Student: The target is the CARD domain of rat caspase-1. Where does the binder sit on it?

Tutor: Against a helix and the adjoining loop, where exposed hydrophobic side chains lie among charged ones. Everything said here about structures and binding outcomes is computed, not measured.

Student: The target sequence is: MADKVLRAKRKQFINSVSVGTINGLLDELLEKRVLNQEEMDTIKLANITVMEKARDLCDHVTKKGPRASQMFITYICNEDCYLAEILELQS

The starting minibinder, 82 residues long, is: SRRRREERRAREFMRENRELVEEFLSVRANPNGDSRKARRLFNEIKRRALEDYRFTRGEYSALLAVLLRDLERRKRELAARQ

Co-folded model of the target and the binder:
């Protein structure tokens, strides 16, 4: 289940993600309606650092369940192959 | 329109709570700012909007959009001076 995978990779994601990938994830997840605008604005307003945004975003998506978590993972695999390799998401 | 009314109410809130809003934006715009303080100030803005002003979801959403726009403008202005 993708939410279980995301929970297992949480620490590595937070420590490895770039600001570019965070911004891309936020935009993608809003477009796919995994996040609404209020949730996205809250993440951006409440968190100063990339790591804080990553933590907040990852936790939000994980709580939304396996479909949301799969969309998160799919974006990383498609758009940030370096991070996908670090997280061991591409076999 | 409803969106214009919501934004006007958000701007009114920001004017009436100027000290809190300015402190939040100042702390939040600083890349070395105190993260705990920024979150505390954000939570108080949220509390006042939802509890004291009884903002609807649309009004609160408009407030967040205005705050974020102002934050990004302030961050750009700071970056231009460096």
């Amino acid at each position: 289940m993708a939410d279980k995978v995301l929970r297992a990779k949480r620490k590595q994601f937070i420590n490895s993600v770039s600001v570019g990938t965070i911004n891309g994830l936020l935009d993608e997840l809003l477009e796919k309606r995994v996040l609404n605008q209020e949730e996205m604005d809250t993440i951006k307003l409440a968190n100063i650092t990339v790591m804080e945004k990553a933590r907040d975003l990852c936790d939000h998506v994980t709580k939304k369940g396996p479909r949301a978590s799969q969309m998160f993972i799919t974006y990383i695999c498609n758009e940030d192959c370096y991070l996908a390799e670090i997280l061991e998401l591409q076999s | 329109s409803r969106r214009r009314r919501e934004e006007r109410r958000a701007r009114e809130f920001m004017r009436e709570n100027r000290e809190l809003v300015e402190e939040f934006l100042s702390v939040r715009a600083n890349p070395n700012g105190d993260s705990r303080k920024a979150r505390r100030l954000f939570n108080e803005i949220k509390r006042r909007a939802l509890e004291d002003y009884r903002f609807t979801r649309g009004e609160y959403s408009a407030l967040l959009a205005v705050l974020l726009r102002d934050l990004e403008r302030r961050k750009r202005e700071l970056a231009a001076r460096q």

How do they meet?

Tutor: Binder residues F24, F42, L64, L67 and L68 surround target L45, while binder S35 hydrogen-bonds to target E52. Each trial makes swaps in the parent, the best binder so far, and is judged against it.

Student: Take T56S with S61R. Loop residue T56 has no lasting target contact, and S61 in helix 4 grazes target E38 and D41. Is the pair expected to enhance or reduce affinity?

Tutor: It is expected to reduce it. R61 only brushes target E38. The binder gains packing on target N47 and I48 but loses some on A46 and D41. This trial cannot apportion the blame.

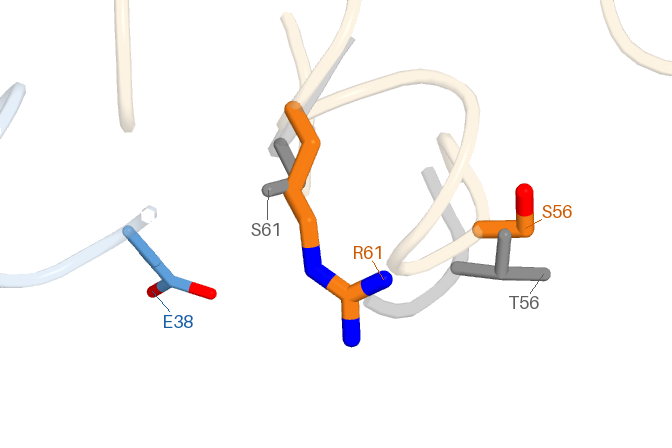
S61R and T56S are shown with target E38, with old side chains gray, new ones orange and target residues blue. These views use one predicted model apiece and draw its polar contacts as dashes; the discussion ignores those that don't recur across predictions.

Student: R81, in helix 4, makes no regular target contact. What does R81A do to the strength of the complex?

Tutor: Nothing notable is predicted, so the parent stays. Binder A38 picks up target I48, but A81 contacts nothing, suggesting this position matters little.

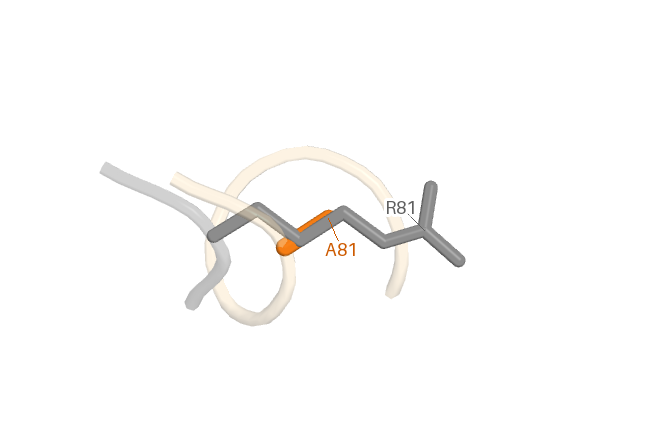
R81A is shown, with no target residue near enough to draw.

Student: In helix 3, S35 bonds to target E52, and R39 skims target A46, N47 and D56. Does S35F with R39M improve, impair or maintain binding?

Tutor: It likely impairs it severely, and no reliable pose emerges. Losing the serine's hydrogen bond may contribute, though either swap could be responsible.

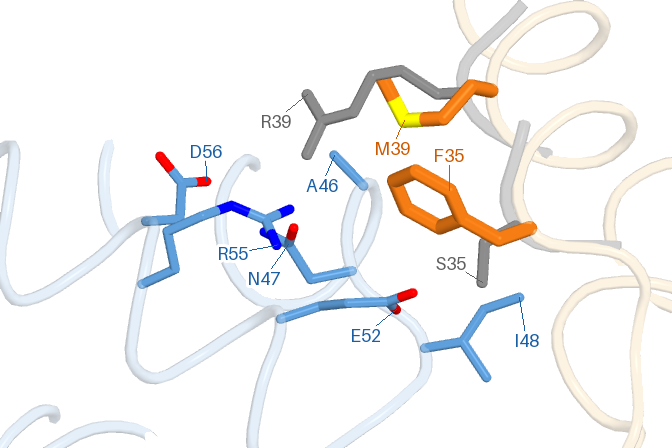
S35F and R39M are shown with target A46, N47, I48, E52, R55 and D56.

Student: Back to S61, which grazes target E38 and D41. True or false: S61R alone would cost some binding.

Tutor: Probably true, as modelled. R61 packs against target E38 and forms a salt bridge with it, and binder A38 gains target I48. These contacts don't explain a loss, though exposed salt bridges often bring little net benefit.

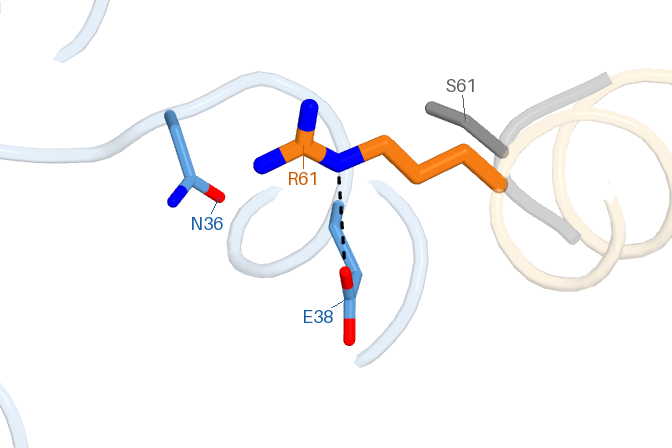
S61R is shown with target N36 and E38.

Student: Now S61R comes with R69E, at a helix 4 position without steady target contact. Should that enhance or reduce affinity?

Tutor: A slight reduction is expected. R61 again pairs with target E38, E69 finds no partner, and binder R39 sits near the similarly charged target R55. That repulsion may offset the bridge.

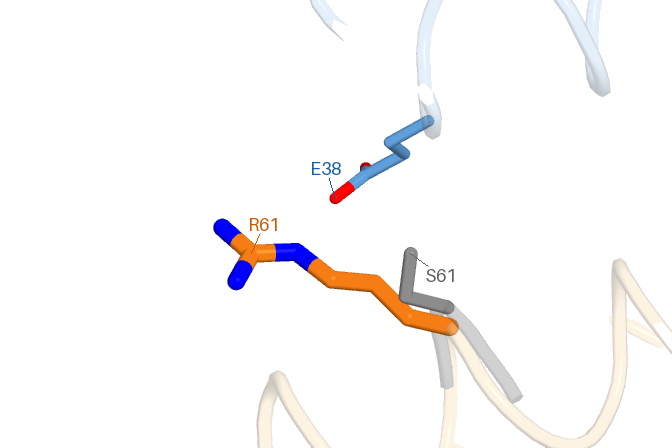
S61R is shown with target E38.

Student: L64, in helix 4, rests against target E38, D41 and L45. What does L64M do to the complex?

Tutor: It greatly weakens it in the prediction, leaving no trustworthy pose. Methionine is also hydrophobic, so leucine's compact, branched shape may be what fits.

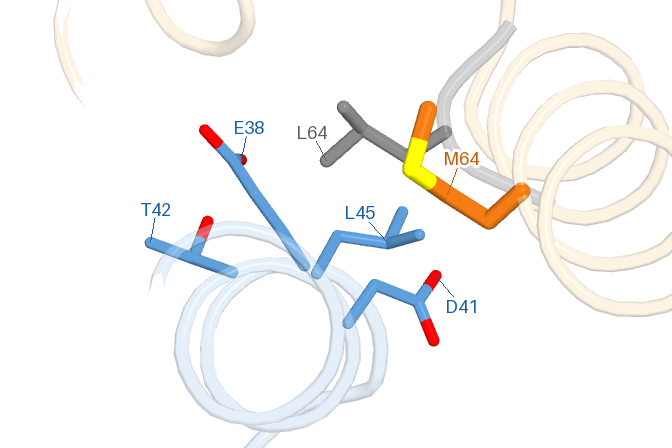
L64M is shown with target E38, D41, T42 and L45.

Student: Loop residue N30 just reaches target I48. Does N30L improve, impair or maintain binding?

Tutor: It likely maintains it, and the swap isn't kept. Binder A38 gains target I48, but L30 still only grazes that residue, perhaps too lightly for hydrophobicity to pay.

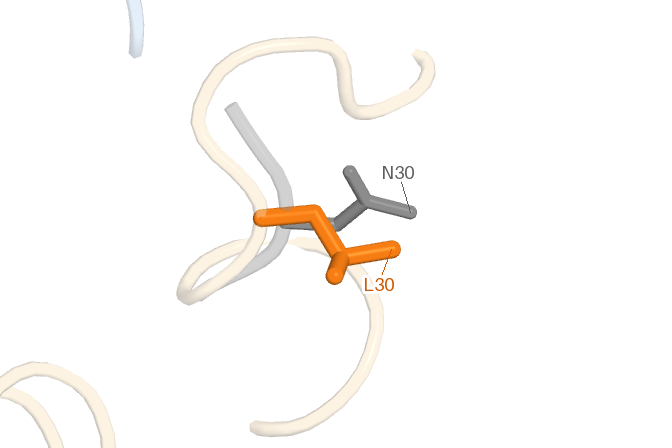
N30L is shown, with no target residue close enough to draw.

Student: True or false: N30D, at that same glancing contact, would cost binding.

Tutor: True, binding is predicted to drop. D30 still skims target I48, and binder L68 loses target D41. Since leucine is tolerated, the negative charge may be the trouble.

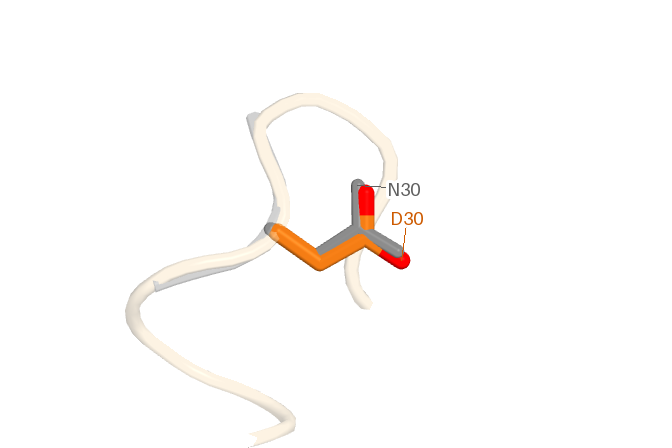
N30D is shown, with no target residue within drawing range.

Student: F42 in helix 3 lies against target T42, L45 and A46, and L68 in helix 4 against target D41, K44 and L45. Is F42M with L68W expected to enhance or reduce affinity?

Tutor: It is expected to reduce it sharply, with no dependable pose. Removing one ring and adding a larger one elsewhere may spoil the pocket around target L45, but the effects can't be separated.

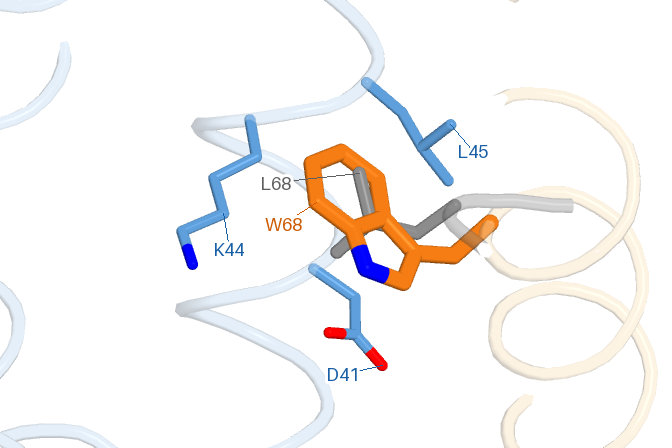
L68W is shown with target D41, K44 and L45.

Student: S35K replaces the serine bonded to target E52. What does it do to the complex?

Tutor: The modelled complex is far weaker, and the binder's placement becomes uncertain. Lysine could in principle pair with glutamate, but this result and the phenylalanine trial suggest room for only a small side chain.

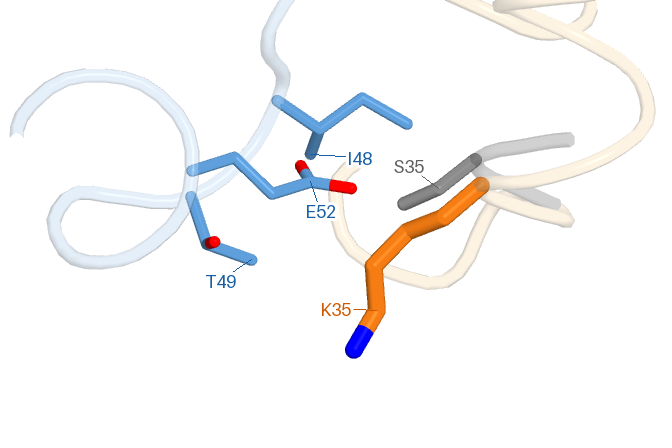
S35K is shown with target I48, T49 and E52.

Student: L71, in helix 4, lightly touches target L45. Does L71Y improve, impair or maintain binding?

Tutor: It likely impairs it badly, and no convincing pose remains. Tyrosine may crowd the hydrophobic cluster or disturb the binder's own packing, so a light contact need not mean spare room.

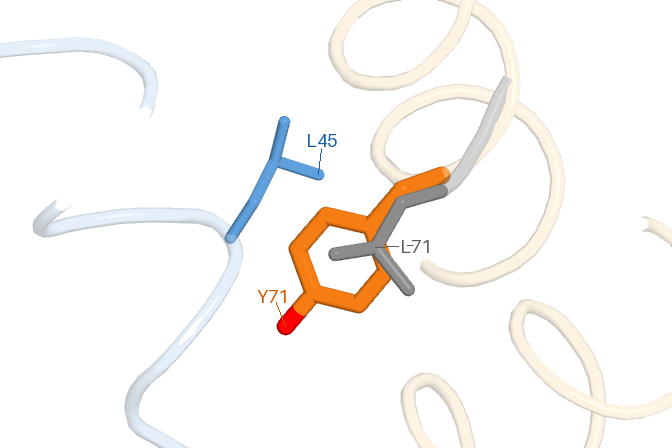
L71Y is shown with target L45.

Student: True or false: L64W, replacing the leucine against target E38, D41 and L45, would cost binding.

Tutor: True, the predicted loss is large and the pose unreliable. As with methionine, hydrophobicity seems insufficient without leucine's size and shape.

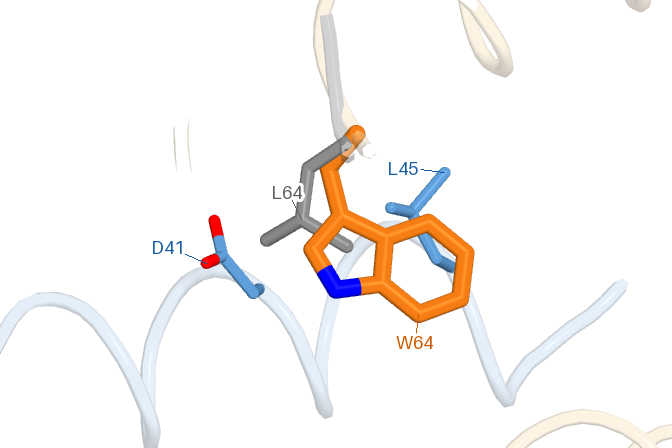
L64W is shown with target D41 and L45, the old binder laid onto the new pose.

Student: K75, in helix 4, has no persistent target contact. Is K75I expected to enhance or reduce affinity?

Tutor: It is expected to enhance it greatly, and this becomes the parent. I75 doesn't engage the target either, so contacts don't explain the gain. Isoleucine might steady the binder's fold.

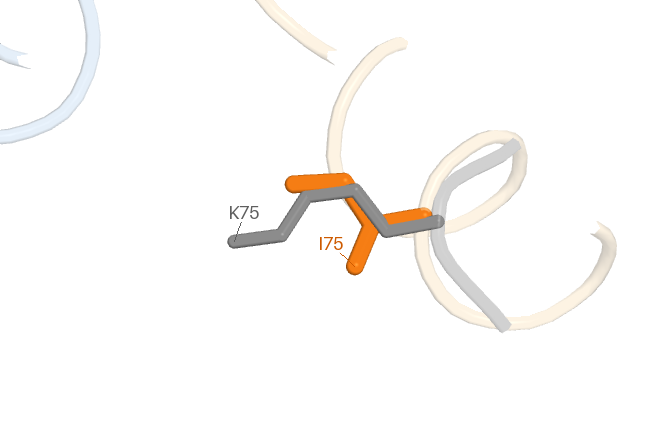
K75I is shown, with no target residue near enough to draw.

Student: In helix 2, R18 has no regular target contact. R28 hydrogen-bonds to the backbone of target K44, L45 and N47, leans on target N47 and I48, and lies near the positive target K53. What does R18P with R28M do to the complex?

Tutor: It strengthens it slightly in the prediction, and both swaps are kept. M28 settles against target L45 and I48, P18 makes no contact, and binder L64 loses target E38. Hydrophobic packing and less repulsion may outweigh the lost hydrogen bonds, but proline could also contribute.

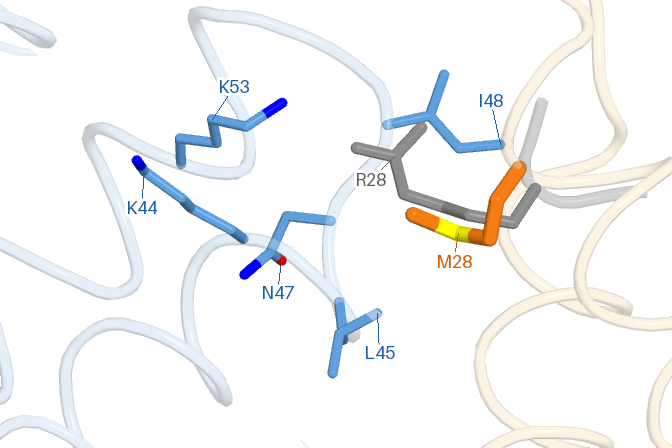
R28M is shown with target K44, L45, N47, I48 and K53.

Student: L68 contacts target D41, K44 and L45. Does L68V improve, impair or maintain binding?

Tutor: It likely improves it slightly, and it joins the parent. Valine keeps the same partners, while binder F42 loses target A46. The contacts offer no clear reason, though a smaller side chain may fit more easily.

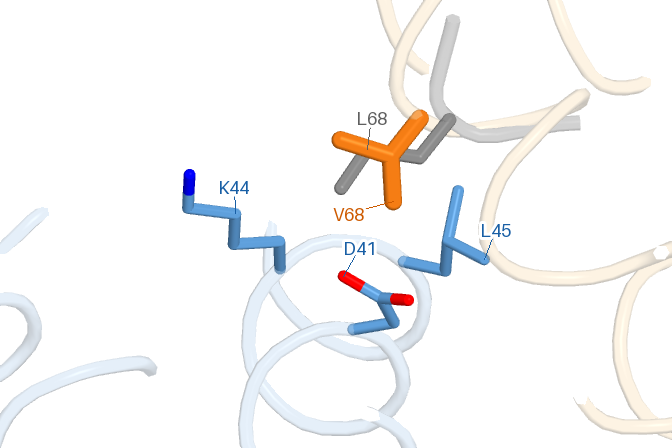
L68V is shown with target D41, K44 and L45.

Student: V68 holds those contacts, and E72, a turn along, forms a salt bridge with target K44. True or false: V68H with E72D would cost binding.

Tutor: True, as computed. H68 lies against target M40, D41 and K44 and hydrogen-bonds to D41, but leaves L45. The shorter D72 loses its bridge. Among other shifts, binder R57 loses its bridge to target E38, and binder R39 its bond to target A46. These losses plausibly outweigh the gains, with neither swap isolated.

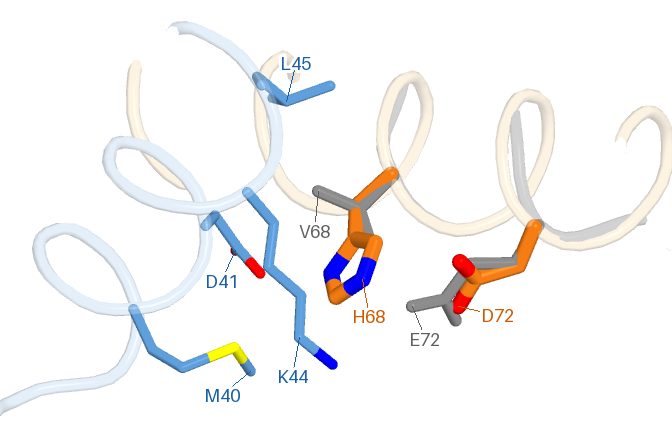
V68H and E72D are shown with target M40, D41, K44 and L45.

Student: In the parent, R39 hydrogen-bonds to target N47 and the backbone of target A46. Is R39T expected to enhance or reduce affinity?

Tutor: It is expected to reduce it. T39 merely brushes target A46, probably being too short to make those bonds.

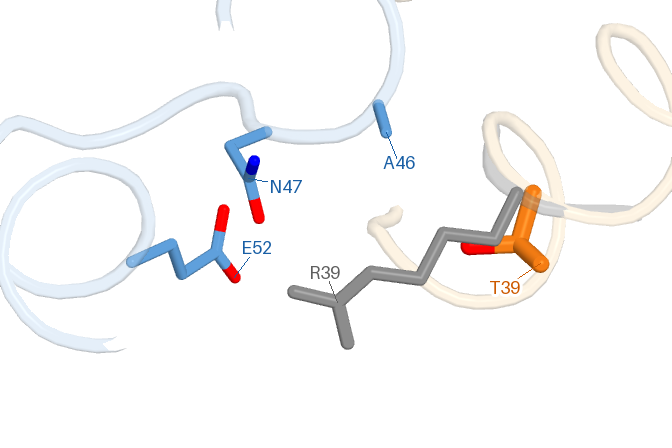
R39T is shown with target A46, N47 and E52.

Student: Which design is best overall?

Tutor: The one carrying R18P, R28M, L68V and K75I. It is predicted to bind far better than the start, with a confidently modelled interface. Its sequence is: SRRRREERRAREFMRENPELVEEFLSVMANPNGDSRKARRLFNEIKRRALEDYRFTRGEYSALLAVLVRDLERRIRELAARQ

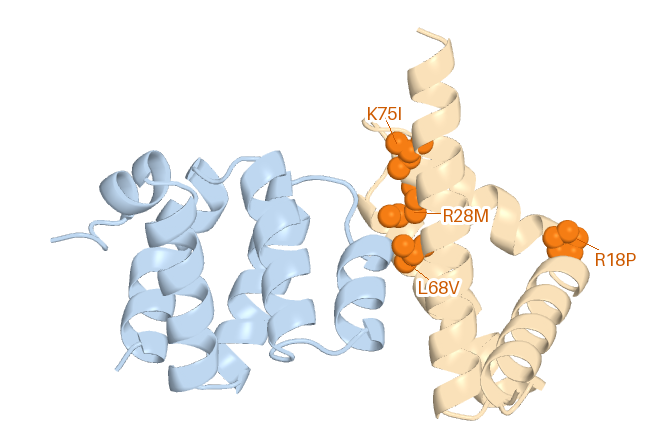
The whole final complex shows the target pale blue, the binder pale orange and the side chains changed from the start as orange spheres.

Student: So what does this target want from a binder?

Tutor: The predictions favor a close hydrophobic fit around target L45, made by binder F24, M28, F42, L64, L67 and V68, with M28 and A38 covering target I48. They prefer leucine at binder position 64 and a compact aliphatic side chain at 68. Away from the interface, they favor isoleucine over lysine at 75.

At the rim, they favor polar groups of suitable reach: small S35 for target E52, long R39 for target A46 and N47, and E72 for target K44. Binder R57, Y60 and S61 meet target E38.

They argue against bulky replacements at binder positions 35, 64 and 71, possibly 68 too, and against aspartate at 30 or threonine at 39. Arginine at 61 is probably best avoided, even when it adds a salt bridge.